# Nanobody mutations against a TetR-type protein

The target is an HTH tetR-type domain-containing protein.

Target sequence: MKMTANRIKAVALSHFARYGYEGTSLANIAQEVGIKKPSIYAHFKGKEELYFTCLESALQKDLQSFTDDIENFSKSSTEELLVNLLKGYAKRFGESEESMFWLRTSYFPPDAFREQIIDKANVHIENVGKLLFPVFKRASEQDELHNIEVKNALEAFLCLLDGLMVELLYAGLNRFETRLEASWKVFWRGLSN

Starting nanobody, numbered sequentially: EVQLVESGGGLVQPGGSLRLSCAASGFTLDEDDIIHWVRRAPGKGEELVARLIIIVDLTYYADSVKGRFTISADISKNTAYLQMNSLRVEDTAVYYCARSTLFPDPGGEGRPFLHWGQGTLVTVSS

Structure prediction before any mutation:
């Protein structure tokens, strides 16, 4: 029964990522899983519960990916670490339906759940900030930041991250890379000089 | 002295439950800590069983234990836990608690693992 619930979640996430909440059908999910629609209700109360279960999984995976990147680049320069965090995000968006699902949902929530999803997105961004704070704190203590408080450097980075995610959503990877290259030069110069 | 002390192991029948504790001594657990539970079964290498990044409450579980084990921490008690339910014979192992931080201390040192415990034995048998 647990394996079936996991298969339902995986197929549902793909459908939510491709068609949105309103365009997703429990019947179509059941068909792709190879079960009858009533069998979904043995695992989930309905489409809403399944949707938020998928969303929470995608958010958790995103936090895991930031953690992995911080660890992988922990011995790199602060600049290299931060640039690779941004590039890693674009890579995951291109390769992962979970990343595509949560990113699109965060920026374009269904009307029925707008407030609830905005709250989850805000908590998620706060958590990303908590993961990144030690990075900026070390940079400050090593005199890599000039005339800027750690909190403000972090807030500015999160703002840059958000803007670049919008570029991914609206214009794709080529625009993202162009805007990253240009904006990073200004951003890092402003922090380090 | 800085130590992690595991407790709560023992003998249990299949289907049973145990709660492992990992008490910090000589230092205080805080939100920046990452708690790991690792096990070593006889004749096998180390397996990461569960991990908790406390500050964001982010958990990881090995596929072999998903849905049966729960990692948690109580900073006010300076202790982390592993709740193990529906135990199986293949869960028999020495369980170790380890602590790391997400990012090096302000001294610029990169230390992925700072402290390990001595381990506690869990035996699941009829």
């Amino acid at each position: 029964m647990k394996m079936t619930a996991n298969r339902i979640k995986a197929v549902a996430l793909s459908h939510f990522a491709r068609y949105g909440y309103e365009g997703t059908s429990l019947a179509n999910i059941a068909q792709e899983v190879g079960i009858k629609k009533p069998s979904i209700y043995a695992h989930f109360k309905g489409k809403e519960e399944l949707y938020f279960t998928c969303l929470e999984s995608a958010l958790q995976k995103d936090l895991q990916s930031f953690t992995d990147d911080i660890e992988n680049f922990s011995k790199s320069s602060t600049e290299e670490l931060l640039v690779n965090l941004l590039k890693g995000y674009a890579k995951r968006f291109g390769e992962s339906e979970e990343s595509m699902f949560w990113l699109r949902t965060s920026y374009f929530p269904p009307d029925a759940f707008r407030e609830q999803i905005i709250d989850k997105a805000n908590v998620h961004i706060e958590n990303v900030g908590k993961l990144l704070f030690p990075v900026f704190k070390r940079a400050s203590e090593q005199d890599e930041l000039h005339n800027i408080e750690v909190k403000n450097a972090l807030e500015a980075f999160l703002c840059l991250l958000d803007g670049l995610m919008v570029e991914l959503l609206y214009a794709g990877l080529n625009r993202f890379e162009t805007r990253l290259e240009a904006s990073w030069k200004v951003f890092w110069r402003g922090l380090s000089n | 002295e800085v130590q992690l002390v595991e407790s709560g192991g023992g003998l249990v029948q299949p289907g049973g439950s145990l709660r492992l504790s990992c008490a910090a001594s000589g230092f205080t657990l805080d939100e920046d800590d990452i708690i790991h539970w690792v096990r070593r079964a006889p004749g096998k290498g180390e397996e990461l069983v569960a991990r908790l990044i406390i500050i964001v409450d982010l958990t990881y579980y090995a596929d072999s234990v998903k849905g049966r084990f729960t990692i948690s921490a109580d900073i006010s008690k300076n202790t982390a836990y592993l709740q193990m339910n529906s135990l199986r014979v293949e869960d028999t192992a020495v369980y170790y608690c380890a602590r790391s931080t997400l990012f090096p201390d302000p001294g610029g040192e990169g230390r992925p693992f700072l402290h390990w415990g001595q381990g506690t034995l869990v035996t699941v048998s009829s």

All structures and binding outcomes here are computed rather than measured.

## Mutant 1

Problem: The starting binder is the first reference. Its Leu58 touches target Gln60, Leu63 and Gln64, while its Phe103 covers a patch including target Leu81, Val135 and Arg138. Would Leu58 to Asn with Phe103 to Ser loosen its grip?

Solution: No, the predicted grip tightens greatly, and this becomes the reference. Asn58 hydrogen-bonds to target Gln60 and Gln64, probably suiting these polar neighbours better. Ser103 only grazes the target, but binder Asp32 and Ile34 gain contacts.

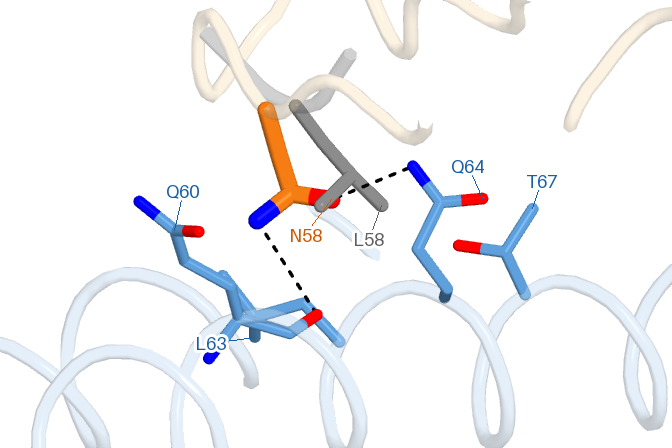
Leu58 to Asn (old side chain gray, new orange) beside target Gln60, Leu63 and Gln64 (blue). Here and below, any dashes link polar atoms that lie close in one sampled model; a bond that most other predictions lack is treated as absent in the text.

## Mutant 2

Problem: Binder Asp32 touches target Pro134, and binder Arg51 bonds with target Gln64, Asp68 and Glu71. Asp32 to Gly with Arg51 to Glu: tighter, looser or the same?

Solution: Far looser in the prediction, with no reliable binding arrangement. Glutamate probably repels the target's acidic pair.

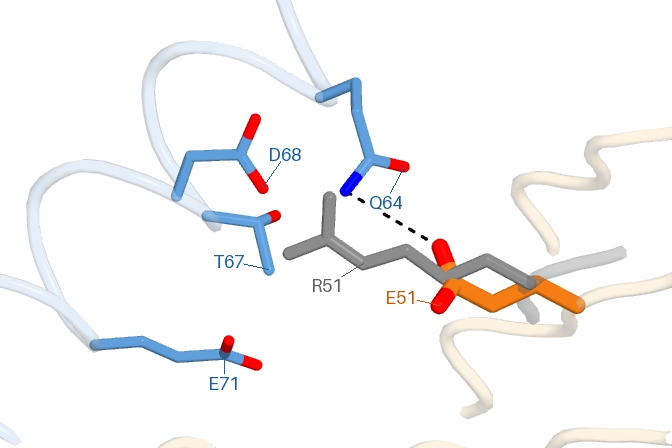
Arg51 to Glu beside target Gln64, Asp68 and Glu71.

## Mutant 3

Problem: Binder Val56 touches target Asn127, Lys130 and Leu131, and binder Asn58 bonds with target Gln60 and Gln64. Would Val56 to Ile with Asn58 to Asp help?

Solution: Probably not; predicted binding is worse. Ile56 adds target Leu63, but Asp58 loses the hydrogen bonds, perhaps because its side chain cannot donate any.

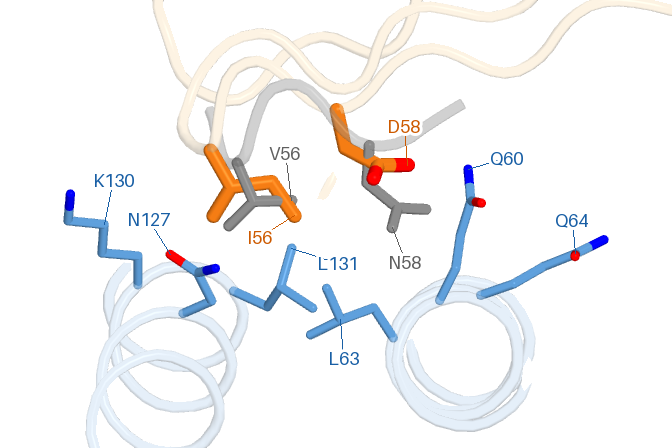
Val56 to Ile and Asn58 to Asp near target Gln60, Leu63, Gln64 and Leu131.

## Mutant 4

Problem: Binder Arg51 salt-bridges target Asp68 and Glu71, while binder Pro104 nestles against target Ser74, Leu81, Val135 and Arg138. What is Arg51 to Ile with Pro104 to Gln likely to do?

Solution: Sharply diminish predicted binding. No dependable complex emerges, possibly because both charge pairing and compact packing suffer.

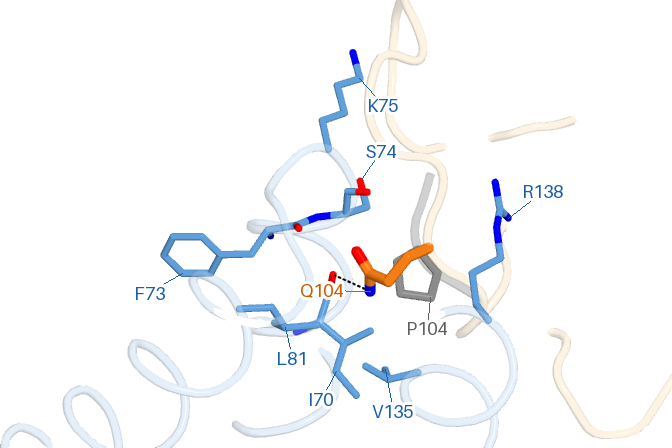
Pro104 to Gln among target Ser74, Leu81, Val135 and Arg138.

## Mutant 5

Problem: Binder Ile53 touches target Gln64 and Thr67, and binder Ser103 grazes target Pro134. Good or bad for binding: Ile53 to Leu with Ser103 to Val?

Solution: Good, as modelled, and this becomes the reference. Leu53 also reaches target Leu63, while Val103 rests against target Arg138. Either added contact could explain the gain.

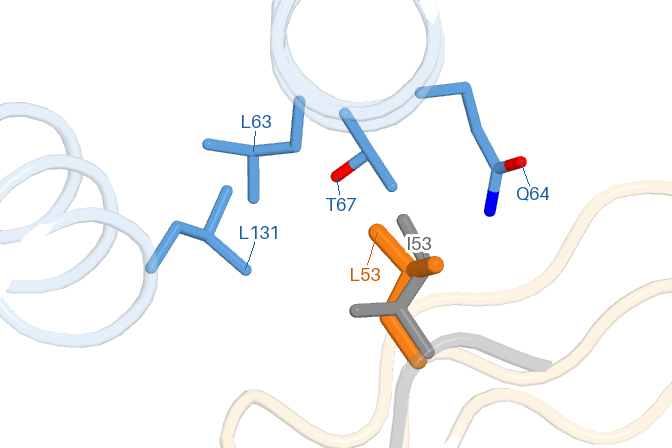
Ile53 to Leu beside target Leu63, Gln64 and Thr67.

## Mutant 6

Problem: Binder Asn58 bonds with target Gln60 and Gln64, and binder Gly107 shares a backbone hydrogen bond with target Lys75. Would Asn58 to Gln with Gly107 to Gln cost grip?

Solution: Yes, the predicted grip loosens. Gln58 retains only target Leu63, and Gln107 finds no lasting partner. The longer amide at 58 may overshoot its bonding position.

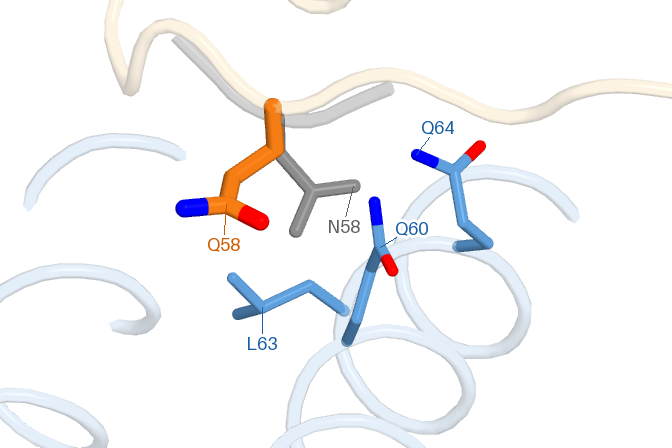
Asn58 to Gln beside target Gln60, Leu63 and Gln64.

## Mutant 7

Problem: Binder Ile34 touches target Thr67 and Glu71, and binder Asp105 pairs backbones with target Ser74. What is the verdict on Ile34 to His with Asp105 to Trp?

Solution: Much looser predicted binding, without a trustworthy placement. Either ring may be hard to accommodate.

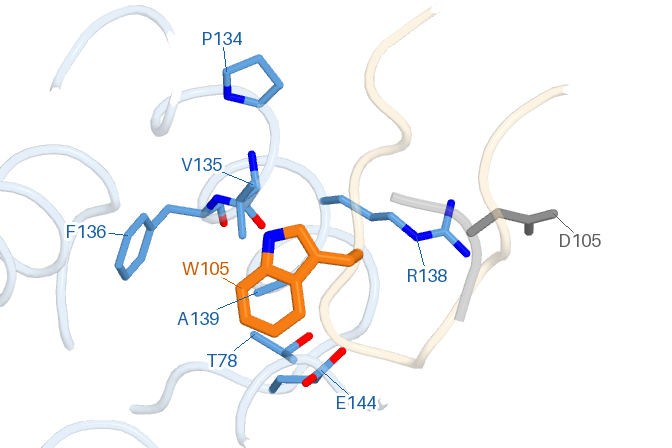
Asp105 to Trp, overlaid on the reference pose, near target Pro134, Val135 and Arg138.

## Mutant 8

Problem: Binder Ile34 lies against target Thr67 and Glu71, and binder Ile55 against target Lys130. Would Ile34 to Arg with Ile55 to Val improve the binder?

Solution: Probably not; the prediction is far worse and gives no convincing complex. Arginine may be too bulky here, despite the nearby negative charge.

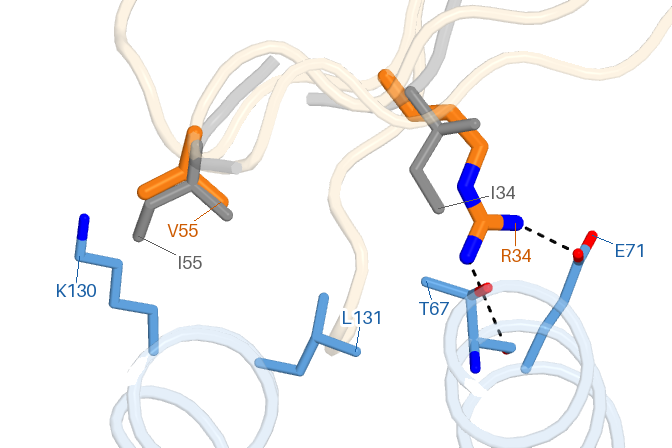
Ile34 to Arg and Ile55 to Val near target Thr67, Glu71 and Lys130.

## Mutant 9

Problem: Binder Arg51 engages target Gln64, Asp68 and Glu71, and binder Gly107 bonds with target Lys75. What might Arg51 to Lys with Gly107 to Gln do?

Solution: Diminish predicted binding. Lys51 keeps the salt bridges but not the hydrogen bonds to target Gln64, suggesting charge alone is insufficient. Gln107 again loses the backbone bond and could also be responsible.

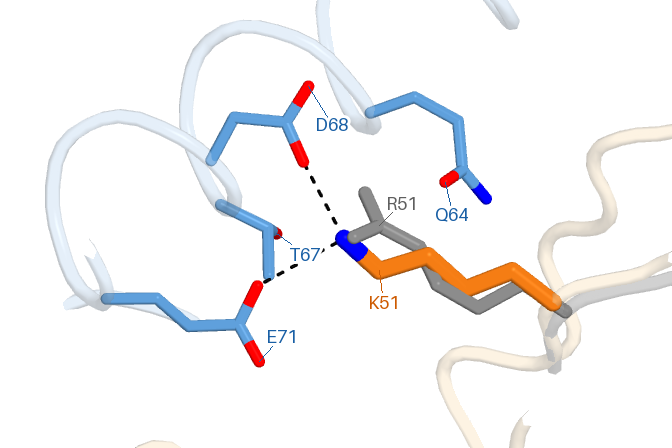
Arg51 to Lys beside target Gln64, Asp68 and Glu71.

## Mutant 10

Problem: Binder Arg51 holds the target's acidic pair, and binder Pro104 contacts target Leu81, Val135 and Arg138. Good or bad: Arg51 to Gln with Pro104 to Asn?

Solution: Very bad for predicted binding, leaving the placement uncertain. Glutamine cannot form salt bridges, and asparagine may suit the hydrophobic patch poorly.

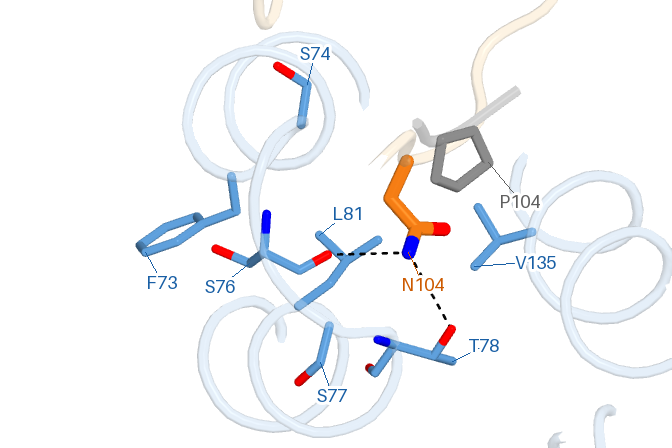
Pro104 to Asn near target Ser74, Leu81 and Val135.

## Mutant 11

Problem: Binder Leu53 spans target Leu63, Gln64 and Thr67, and binder Ile55 touches target Lys130. Would Leu53 to Thr with Ile55 to Gln weaken the grip?

Solution: Yes, the modelled grip weakens. Gln55 keeps its contact, but Thr53 reaches only target Thr67, and binder Arg51 and Asn58 lose bonds to target Gln64. Reduced packing may unsettle these neighbours.

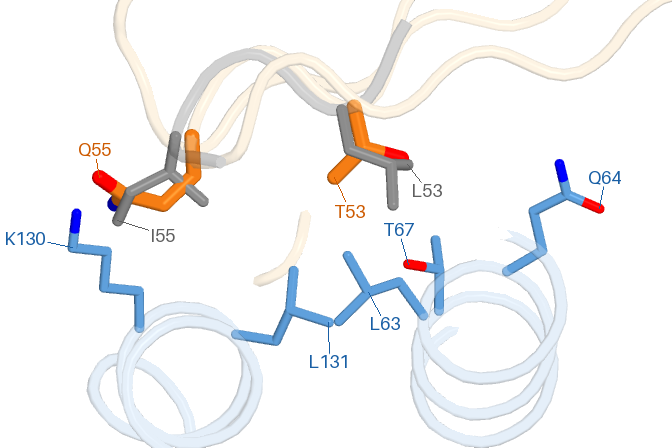
Leu53 to Thr and Ile55 to Gln near target Leu63, Thr67 and Lys130.

## Mutant 12

Problem: Binder Arg51 bridges target Asp68 and Glu71, and binder Pro106 leans on target Arg138. Arg51 to Ser with Pro106 to Glu: tighter, looser or the same?

Solution: Far looser, as computed, with no settled arrangement. Short, neutral serine presumably leaves the acids unpaired.

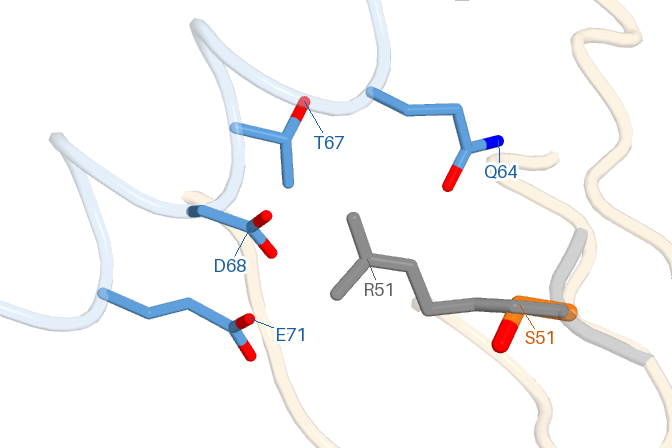
Arg51 to Ser, overlaid on the reference pose, near target Asp68 and Glu71.

## Mutant 13

Problem: Binder Arg51 engages target Gln64, Asp68 and Glu71, and binder Ile55 meets target Lys130. Would Arg51 to His with Ile55 to Val help?

Solution: Probably not; predicted binding is far worse. Val55 keeps its contact and His51 still bonds with target Gln64, so the missing salt bridges are the likeliest cause.

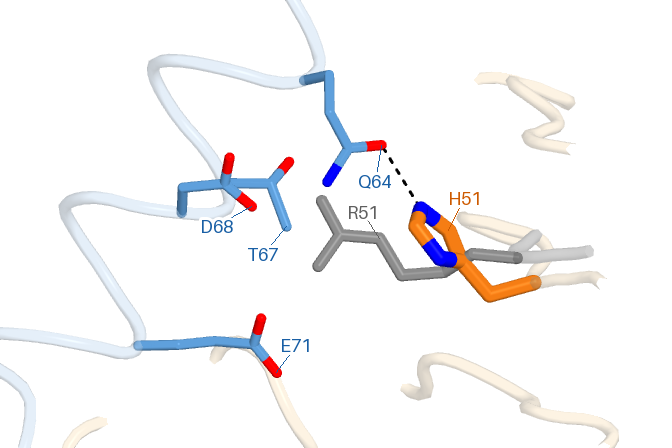
Arg51 to His beside target Gln64, Asp68 and Glu71.

## Mutant 14

Problem: Binder Leu102 touches target Leu131 and Pro134, and binder Gly110 skims target Lys75. What is Leu102 to Ile with Gly110 to Lys likely to do?

Solution: Likely nothing; predicted binding is about the same, and the reference stays. Ile102 keeps the same partners and Lys110 remains peripheral, which may explain the tolerance.

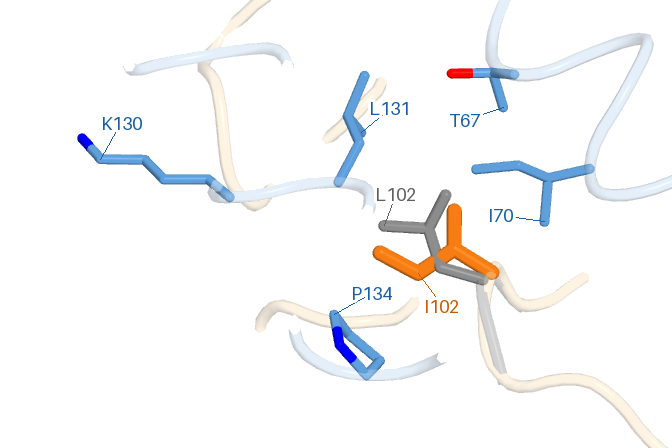
Leu102 to Ile beside target Leu131 and Pro134.

## Mutant 15

Problem: Binder Asn58 bonds with target Gln60 and Gln64, and binder Glu109 brushes target Lys75. Good or bad: Asn58 to Leu with Glu109 to Met?

Solution: Bad, as predicted. Leu58 touches the target glutamines without hydrogen bonding, while Met109 makes no consistent contact. This suggests Asn58 contributes to the gain in mutant 1.

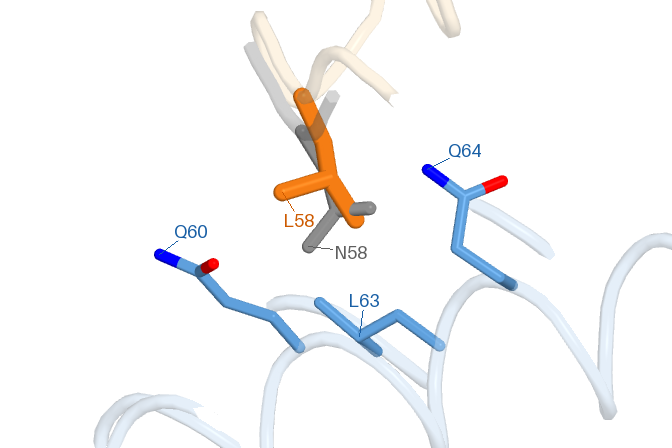
Asn58 to Leu beside target Gln60, Leu63 and Gln64.

## Mutant 16

Problem: Binder Asn58 bonds with the target glutamines, and binder Pro104 contacts target Leu81, Val135 and Arg138. Would Asn58 to Ser with Pro104 to Tyr loosen the grip?

Solution: Yes, the predicted grip loosens greatly. Ser58 still bonds with both glutamines. Tyr104 gains hydrogen bonds to the target backbone but loses target Val135, and binder Asp32, Ile34 and Asp105 lose contacts. The large ring may displace them.

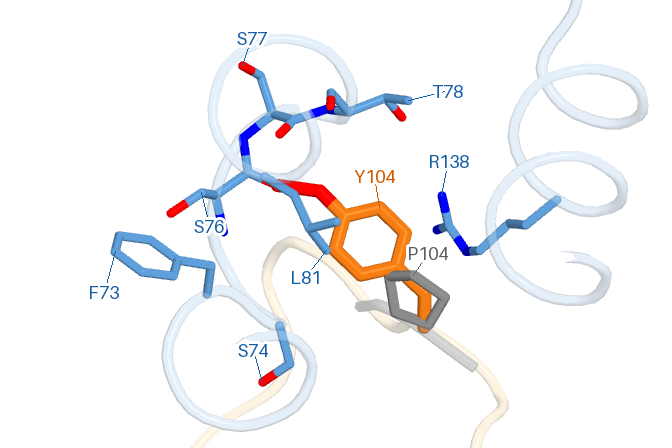
Pro104 to Tyr near target Ser76, Ser77, Thr78 and Leu81.

## Mutant 17

Problem: Binder Leu102 touches target Leu131 and Pro134, and binder Asp105 pairs backbones with target Ser74. What is the verdict on Leu102 to Phe with Asp105 to Ser?

Solution: Much looser predicted binding. Phe102 adds target Thr67, Ser105 keeps the backbone bond, and binder Ile34 loses target Glu71. These small changes do not explain so large a drop.

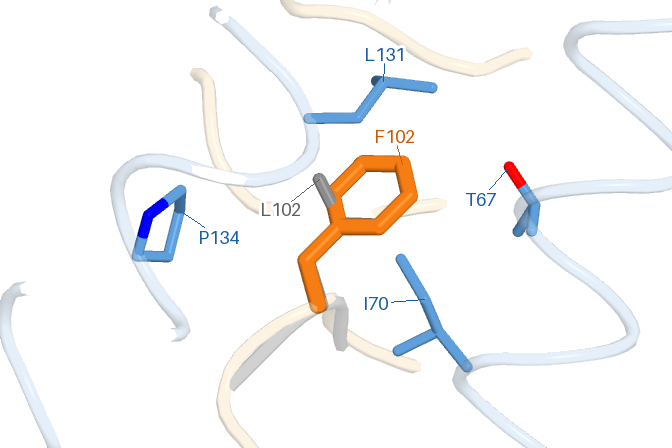
Leu102 to Phe near target Thr67, Leu131 and Pro134.

## Mutant 18

Problem: Binder Leu53 spans target Leu63, Gln64 and Thr67, and binder Glu109 brushes target Lys75. Would Leu53 to Val with Glu109 to Pro improve binding?

Solution: Probably not; the prediction is worse. Pro109 stays peripheral, Val53 reaches only target Thr67, and neighbouring bonds to target Gln64 disappear. Like threonine, valine seems too short.

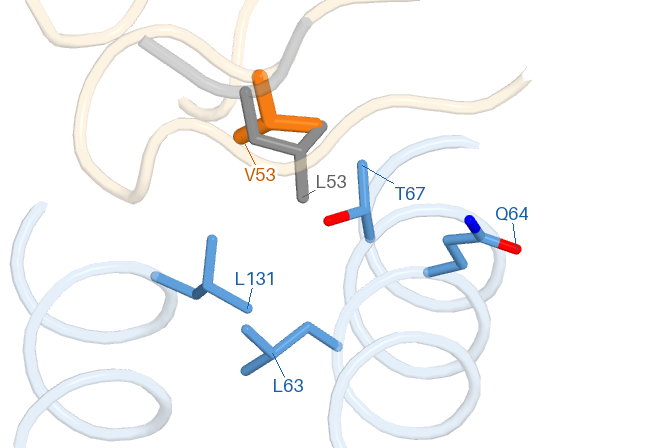
Leu53 to Val beside target Leu63, Gln64 and Thr67.

## What the predictions favor

The best design is mutant 5, which carries Ile53 to Leu, Leu58 to Asn and Phe103 to Val and is predicted to bind far better than the start.

Final sequence: EVQLVESGGGLVQPGGSLRLSCAASGFTLDEDDIIHWVRRAPGKGEELVARLLIIVDNTYYADSVKGRFTISADISKNTAYLQMNSLRVEDTAVYYCARSTLVPDPGGEGRPFLHWGQGTLVTVSS

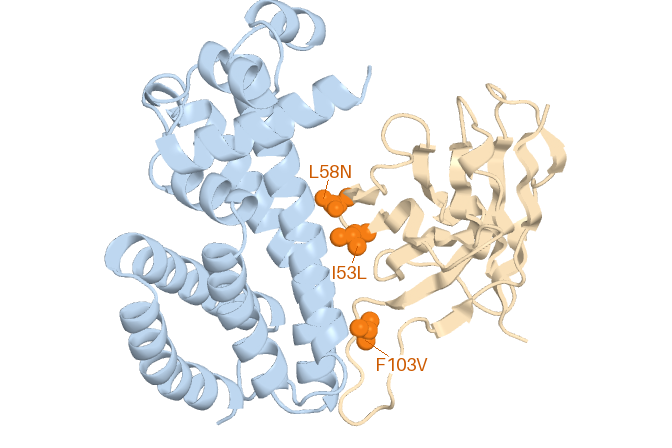
The final complex, with the target pale blue, the binder pale orange and the changed side chains as orange spheres.

Because the mutations come in pairs, preferences at individual positions are inferences. In the binder's CDR2, the predictions favor arginine at 51 to engage target Gln64, Asp68 and Glu71, leucine at 53 to reach target Leu63, and a short, neutral amide at 58 for target Gln60 and Gln64.

In CDR3, they favor leucine or isoleucine at 102 against target Leu131 and Pro134, compact Val103 against target Arg138, and Pro104 against target Leu81 and Val135. Binder Asp105 and Gly107 supply backbone bonds to target Ser74 and Lys75.

The changes to avoid in the binder are removing the positive charge at 51, shortening 53, losing the hydrogen bonds at 58, and adding bulk at 34, 102, 104, 105 or 107.